Scientist: The target is the FixU homolog from Sinorhizobium fredii: MRVTIRRSGSGLSAYVPKKDIEEPIVKVENESLWGGFVVLRNGWRLLLPDLPEDTSLPVTVEARKIVNDAARKETS

The starting antibody Fv, with heavy (HC) and light (LC) chains each numbered sequentially, is: VH: QVQLVQSGAEVKKPGASVKVSCKASGYTFTDYDMNWVRQAPRQGLEWMGMIDASNGYTRYAQKFKDRVTMTRDTSTSTVYMELSSLRSEDTAVYYCAREDGGDVDKYYLDYWGQGTLVTVSS VL: DIVMTQTPLSLSVTPGQPASISCRSSESLLDDNGINYLYWYLHKPGQPPQLLIYLVSNRASGVPDRFSGSGSGTDFTLKISRVEAEDVGVYYCMQDLQGLNTFGGGTKVEIK

Computed backbone of the complex, before any changes:
């Protein structure tokens, strides 16, 4: 999913143009953001690409929405 | 075997509403977005909008924004498209079409329903 | 809205001959990562539309290699190297740069 990471108020937000949704980032796996998961207030988990720690914001990246489907995989 | 099965043809009068259903099977319903596309007689394809099956978020084309409502029922794996204040120019075949909205490499309409003819006549 | 313009509006092609369809967008479909969000769909008579080409040049599953796509920015082309009777239908380009999808007006391909 195409995502713009940017500053919003005192924190960070993710804008998703395809869905016209902007949500605050409420949890990060990596303090540098990149190469790890972020969690949005709406519950979405996005895997961010591996970018340099000093990447300037705002930036538009290709993130992957992660779905927890472990129970479904077990029954297959 | 992904399947999208739509409700049957409808005949409506101007000013009425129509609600078309699209029942999904053969995949995890909440992992995908559902789009609606229509084709009026002798015209091209027209994108109407989409719904995220996981959370119900919608996005509509500007042309339809004031008249269209898309909803879903996760217990029946069904998406609904309701178009209100019908006019004769809304006579068209309406399609539902699936999309993986979580992967940019799969931003395309991969499986389509059979289409639903809606006729609006006086 | 991004306007998609297709030319020609129709083609009448002798079987085995090539066909070429142009699609132009009112805005660049190229993102900051070098990806163009341009797609081709085929609407055969009596069937729902089907995906043909995604992201400019990638053939969908089951699409023969006589179909190829190219282009970047605002100008895109679909080519059929040898048109067959089963290729009859209306071809649509589509853009999905920011999730407000728009289709081109369509190009009807017929056998003469």
């Amino acid at each position: 999913m195409r995502v713009t990471i940017r500053r919003s108020g005192s924190g960070l937000s993710a804008y998703v143009p395809k869905k016209d949704i902007e949500e605050p980032i409420v949890k990060v796996e990596n303090e540098s953001l990149w190469g790890g998961f972020v969690v949005l207030r709406n519950g979405w988990r996005l895997l961010l690409p591996d970018l340099p720690e000093d990447t300037s914001l705002p930036v538009t990246v290709e993130a992957r929405k992660i779905v927890n489907d472990a129970a479904r995989k077990e029954t297959s | 075997q992904v399947q999208l099965v739509q409700s049957g043809a409808e005949v409506k009068k101007p000013g009425a509403s129509v609600k078309v259903s699209c029942k999904a099977s053969g995949y995890t319903f909440t992992d995908y977005d559902m789009n609606w596309v229509r084709q009026a007689p002798r015209q091209g394809l027209e994108w109407m909008g989409m719904i995220d099956a996981s959370n119900g978020y919608t996005r509509y084309a500007q042309k339809f924004k004031d008249r269209v409502t898309m909803t879903r029922d996760t217990s029946t794996s069904t998406v609904y498209m309701e178009l209100s204040s019908l006019r004769s120019e809304d006579t068209a075949v309406y399609y539902c079409a699936r999309e993986d909205g979580g992967d940019v490499d799969k931003y395309y309409l991969d499986y389509w329903g059979q289409g639903t003819l809606v006729t609006v006549s006086s | 809205d991004i306007v998609m313009t297709q030319t020609p509006l129709s083609l009448s092609v002798t079987p085995g001959q090539p066909a070429s369809i142009s699609c132009r967008s009112s805005e660049s479909l190229l993102d900051d990562n070098g990806i163009n969000y341009l797609y081709w769909y085929l609407h055969k008579p009596g069937q729902p539309p089907q995906l043909l080409i995604y992201l400019v040049s990638n053939r969908a599953s089951g699409v023969p290699d006589r179909f190829s796509g190219s282009g970047s920015g605002t100008d895109f082309t679909l080519k059929i190297s040898r048109v067959e009777a089963e290729d009859v239908g209306v071809y649509y380009c589509m853009q999905d740069l920011q999730g407000l999808n728009t289709f081109g007006g369509g190009t009807k391909v017929e056998i003469k």

Colleague: Every structure and outcome here comes from comparing predictions, not from measurement.

Scientist: Does swapping HC aspartate 103 to leucine and HC valine 104 to leucine make a tighter or looser binder?

Colleague: Probably looser, by prediction, so the start remains our reference. HC Asp103 grazes target Met1, and HC Val104 rests against target Glu62. Neither leucine can be placed reliably, so the contacts offer no explanation.

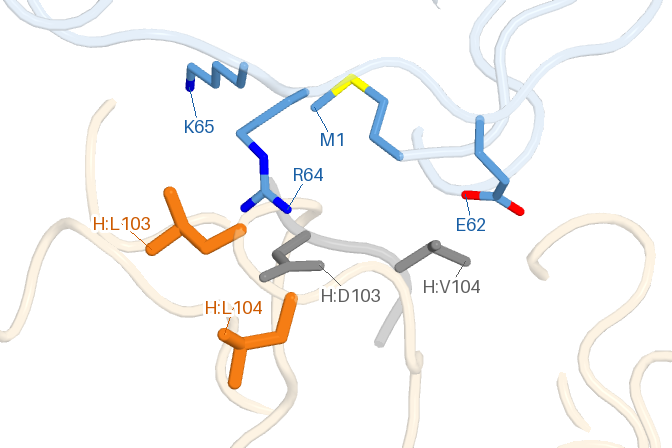
HC aspartate 103 to leucine and valine 104 to leucine, with old side chains gray, new ones orange, and target Met1, Glu62, Arg64 and Lys65 blue. Each close-up shows one of several predicted models, with close polar atoms joined by dashes; some don't hold up in repeat predictions, and the text doesn't count them.

Scientist: Would you expect HC asparagine 55 to aspartate, glycine 102 to tyrosine and tyrosine 107 to aspartate to help engagement?

Colleague: No, I'd expect them probably to hinder it. HC Asp107 forms a salt bridge with target Arg2, but loses the tyrosine's packing on target Met1 and its hydrogen bond to Arg2's backbone. HC Tyr102 trades backbone bonds with target Met1 and Lys65 for contact with Arg64, while HC position 55 stays peripheral. No single swap can be blamed.

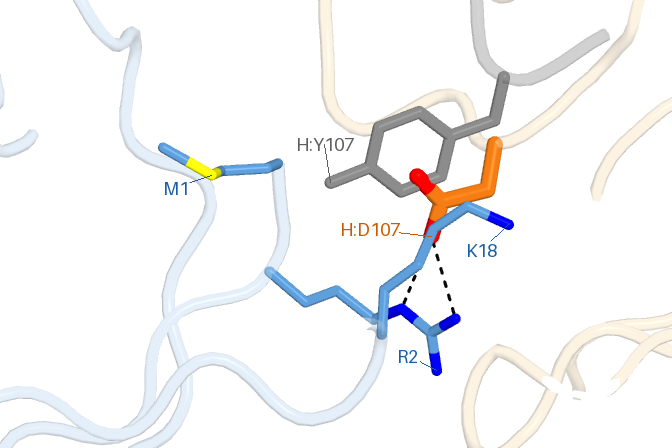
HC tyrosine 107 to aspartate, beside target Met1, Arg2 and Lys18.

Scientist: Is the candidate with LC aspartate 32 to asparagine and leucine 97 to glutamate stronger than the reference?

Colleague: No, it is predicted to be weaker. LC Asp32 only brushes target Thr60, and the backbone of LC Leu97 hydrogen-bonds to target Arg2. The replacements have no dependable placement, leaving the cause open.

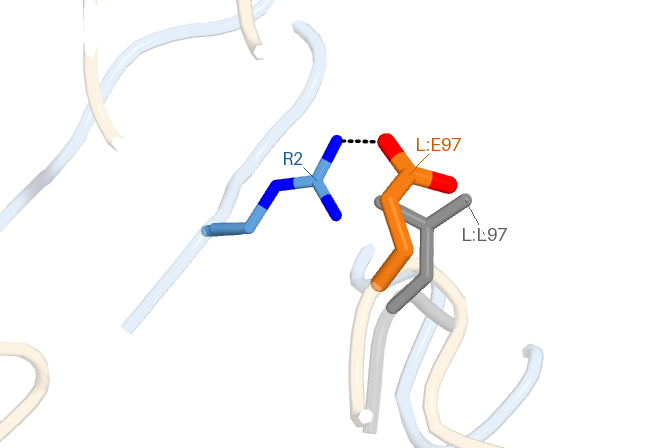
LC leucine 97 to glutamate, beside target Arg2.

Scientist: Before I order HC tyrosine 57 to leucine with LC aspartate 96 to glutamate, does the pair hurt binding?

Colleague: No, it is predicted to help, and becomes the reference. HC Leu57 keeps the contact with target Ile21 and adds Lys19, which HC Met50 now touches too. A lysine's hydrocarbon stem can suit such nonpolar neighbours. LC Glu96 preserves the salt bridge to target Lys18. This candidate can't separate the two contributions.

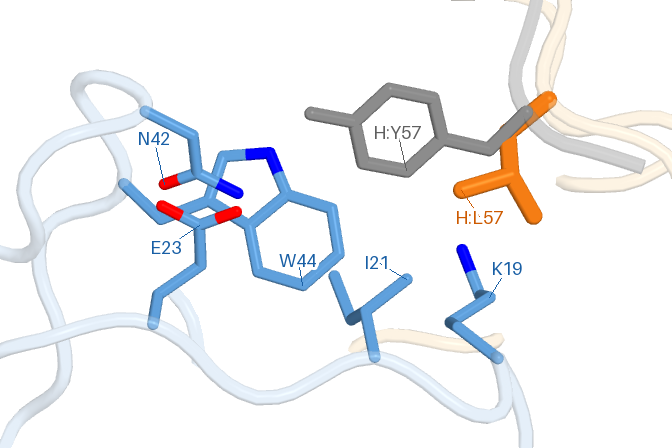
HC tyrosine 57 to leucine, near target Lys19, Ile21 and Trp44.

Scientist: Does HC glycine 102 to tyrosine alone give the target a stronger partner?

Colleague: No, an equivalent one in the prediction, so glycine stays. The ring lies against target Met1, Lys19, Trp44 and Lys65, but glycine's backbone hydrogen bonds to Met1 and Lys65 disappear. The gains and losses may cancel.

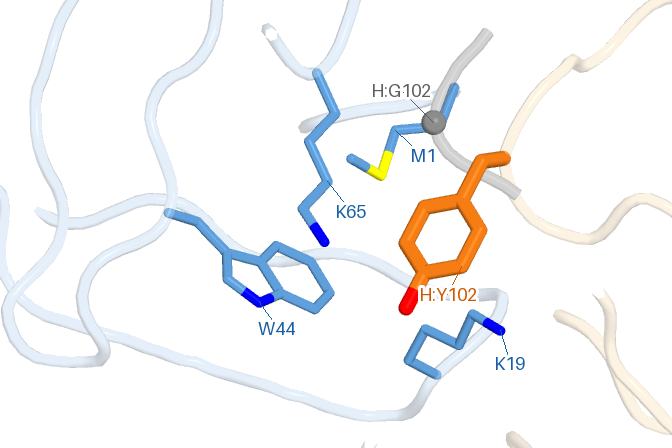
HC glycine 102 to tyrosine, among target Met1, Lys19, Trp44 and Lys65.

Scientist: Is binding tighter or looser with HC glycine 102 to tryptophan, valine 104 to glutamate and aspartate 105 to lysine?

Colleague: Far looser, as modelled. HC Asp105 sits near the like-charged target Glu62, so lysine looks sensible, but HC Glu104 could introduce a fresh repulsion with that same residue. This is conjecture, because none of the new residues has a trustworthy position.

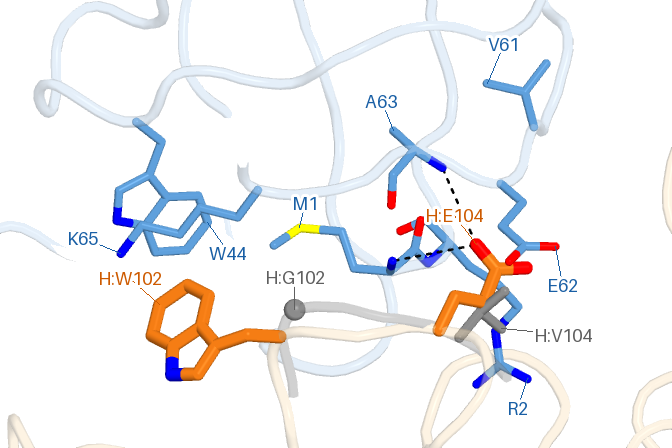
HC valine 104 to glutamate and glycine 102 to tryptophan, near target Met1, Trp44, Glu62 and Lys65.

Scientist: Would you expect LC asparagine 33 to histidine to help?

Colleague: No, it is expected to hinder engagement. Histidine keeps the hydrogen bond to target Thr60's backbone and adds one to target Arg2. However, HC Tyr107 loses its bond to Arg2's backbone, and HC Gly102 its bond to target Lys65. Those may matter more than the additions.

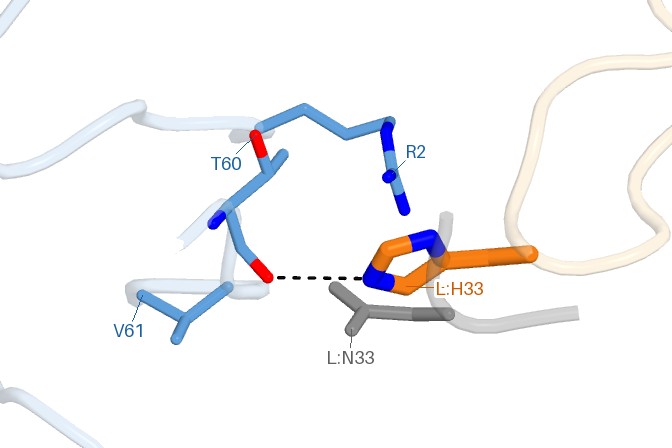
LC asparagine 33 to histidine, beside target Arg2, Thr60 and Val61.

Scientist: Is the HC glycine 102 to aspartate candidate stronger than the reference?

Colleague: No, its predicted binding is equivalent, so the reference stands. Aspartate retains the backbone bond to target Met1 and forms salt bridges with target Lys65 and Arg72. Losing the backbone bond to Lys65, along with HC Tyr107's packing on Met1, may offset that attraction.

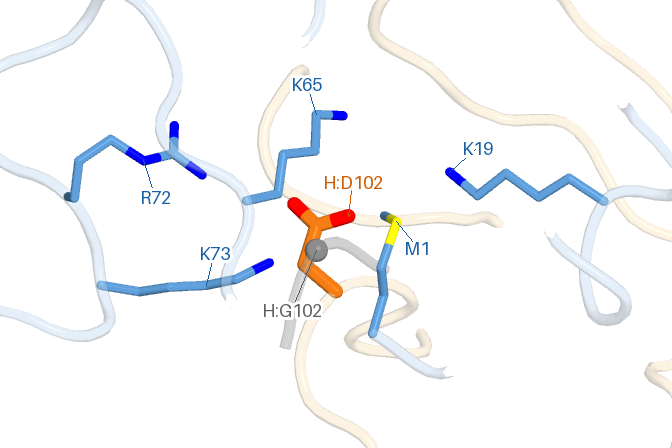
HC glycine 102 to aspartate, near target Met1, Lys65 and Arg72.

Scientist: Before I order HC arginine 59 to tryptophan, glycine 102 to tryptophan and valine 104 to lysine, do they hurt?

Colleague: Yes, predicted binding suffers, and the binder shifts on the target. HC Arg59 hydrogen-bonds to the backbone of target Pro17 and Lys18, whereas tryptophan bonds to Lys19's backbone and leans on Ile21 and Trp44. HC Trp102 replaces backbone bonds with packing, and HC Lys104 finds no lasting partner. Any of these could contribute.

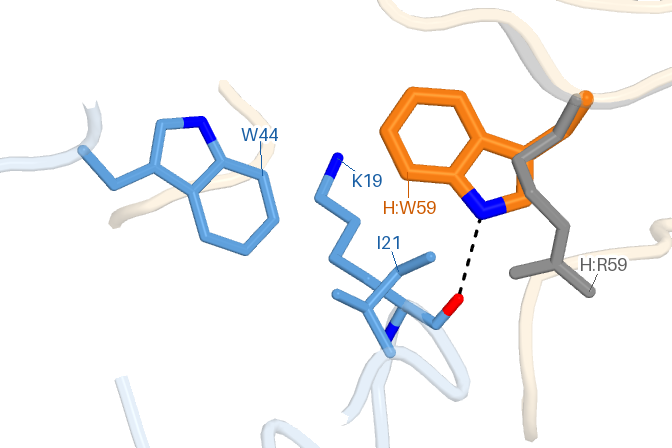
HC arginine 59 to tryptophan, with the old binder overlaid on the new pose, near target Lys19, Ile21 and Trp44.

Scientist: Could you tell me whether HC aspartate 105 to histidine, LC tyrosine 37 to aspartate and LC glutamine 98 to isoleucine make a stronger partner?

Colleague: Yes, stronger by prediction, and all three enter the reference. HC His105 removes a negative charge near target Glu62 and packs against it. LC Asp37 makes a salt bridge with target Arg2, where tyrosine offered packing and a hydrogen bond. LC Ile98, like the glutamine, only skims target Pro17 and Lys18. Better charge matching is plausible, though no swap is isolated.

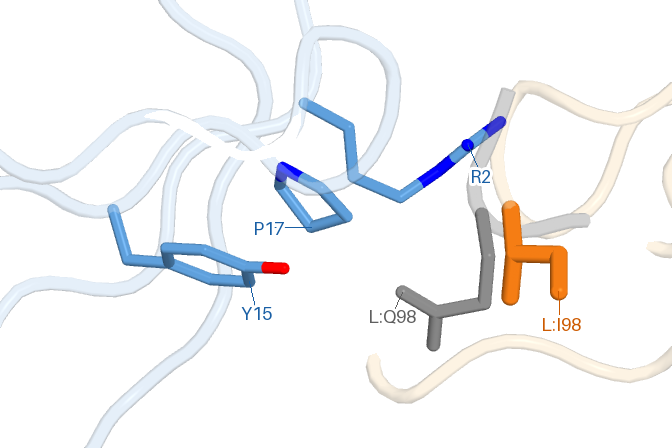
LC glutamine 98 to isoleucine, near target Arg2, Tyr15 and Pro17.

Scientist: Relative to that reference, is HC glycine 101 to valine tighter or looser?

Colleague: Slightly tighter, as computed, and it is kept. Glycine hardly reaches target Met1, while valine makes a backbone hydrogen bond with it and nestles against target Lys18 and Lys19. Losses elsewhere, including HC His105's backbone bond to target Glu62, may limit the gain.

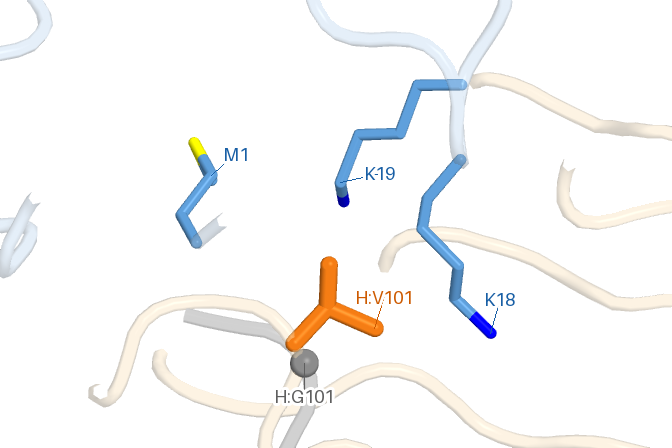
HC glycine 101 to valine, beside target Met1, Lys18 and Lys19.

Scientist: Would you expect HC leucine 57 to tyrosine and LC aspartate 37 to tyrosine to help engagement?

Colleague: No, restoring both tyrosines is predicted to hinder it greatly. HC Tyr57 rests on target Ile21, which the leucine now only grazes. LC Tyr37 touches target Arg2 and hydrogen-bonds to target Glu62, but gives up the salt bridge to Arg2. I suspect that lost charge pair, although the swaps come together.

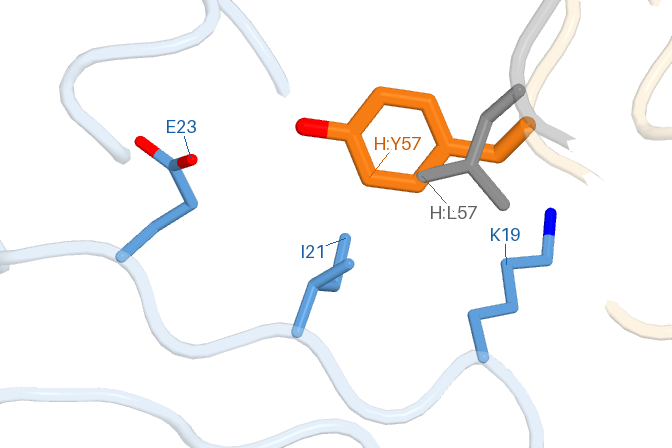
HC leucine 57 to tyrosine, near target Lys19, Ile21 and Glu23.

Scientist: On the present reference, does HC glycine 102 to tyrosine make a stronger binder?

Colleague: No, a far weaker one in the prediction. The ring contacts target Met1, Trp44, Lys65 and Arg72, but glycine's backbone bonds to Lys65 and Arg72 go. HC Tyr102 also bonds to Met1's backbone, while HC Asp103 stops doing so. Since this swap is neutral in the earlier setting, the loop may have less freedom to adjust with HC Val101 and His105 present.

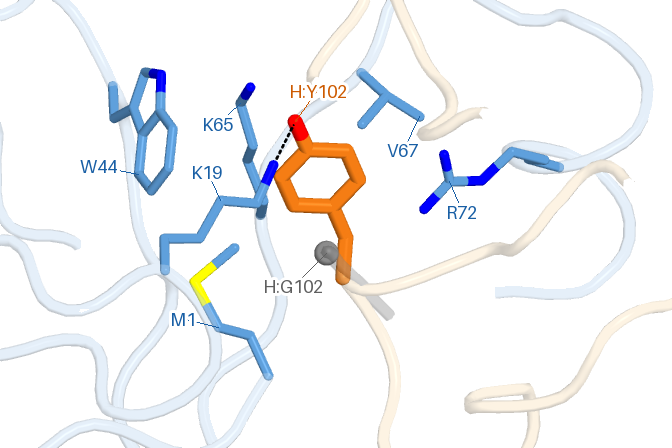
HC glycine 102 to tyrosine, among target Met1, Lys19, Trp44, Lys65 and Arg72.

Scientist: Before LC glutamate 96 to aspartate goes on the order sheet, does it hurt binding?

Colleague: No, it is predicted to help, and it is kept. The shorter side chain holds the salt bridge to target Lys18 and adds packing against it, suggesting a snugger fit, though LC Asp32 loses a hydrogen bond to target Thr60. This restores the starting residue, so swaps accepted in a group are worth revisiting singly.

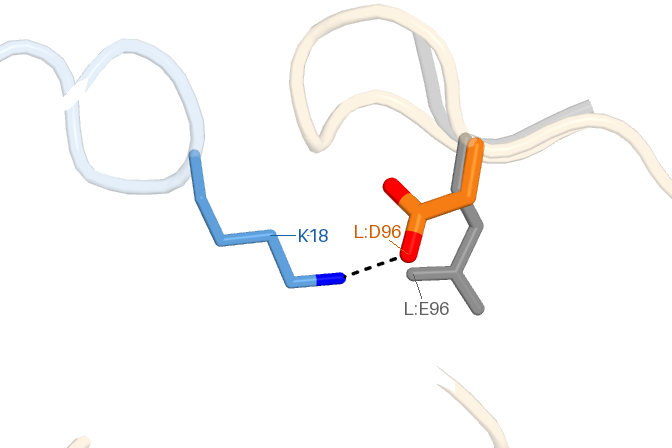
LC glutamate 96 to aspartate, beside target Lys18.

Scientist: Which candidate is best overall?

Colleague: That one, predicted to bind far better than the start. It carries HC Leu57, Val101 and His105 with LC Asp37 and Ile98: VH: QVQLVQSGAEVKKPGASVKVSCKASGYTFTDYDMNWVRQAPRQGLEWMGMIDASNGLTRYAQKFKDRVTMTRDTSTSTVYMELSSLRSEDTAVYYCAREDVGDVHKYYLDYWGQGTLVTVSS VL: DIVMTQTPLSLSVTPGQPASISCRSSESLLDDNGINDLYWYLHKPGQPPQLLIYLVSNRASGVPDRFSGSGSGTDFTLKISRVEAEDVGVYYCMQDLIGLNTFGGGTKVEIK

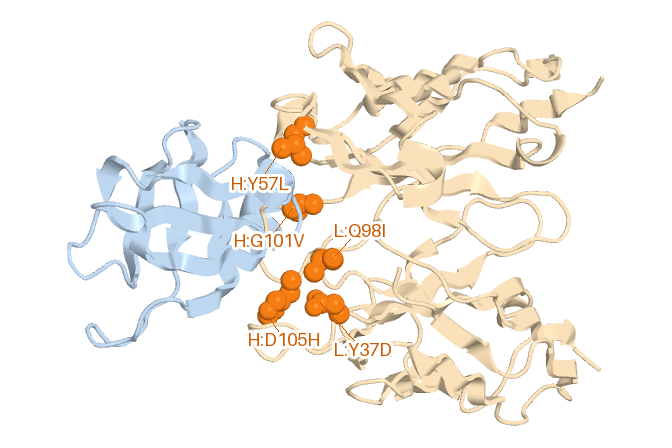
The final complex, with the target pale blue, the binder pale orange, and side chains that differ from the start as orange spheres.

Scientist: What does this target want from a binder?

Colleague: The predictions favor acidic side chains facing its basic ones. HC Asp33 and Asp52 pair with target Lys19, HC Glu99 and LC Asp96 with target Lys18, and LC Asp31 and Asp37 with target Arg2. HC Asp100 and Asp103 meet target Arg72 and Arg64, respectively.

They also favor compact packing, with HC Val101 on target Lys18 and Lys19, and the nonacidic HC Val104 and His105 against target Glu62. HC Arg59 and Tyr107 supply hydrogen bonds to the target's backbone, and both look worth keeping, though neither is swapped alone.

HC position 102 is best left as glycine, since no replacement tried improves predicted binding. The predictions argue against bulk there in the final loop, against histidine at LC position 33, and against restoring the tyrosines at HC position 57 and LC position 37 together.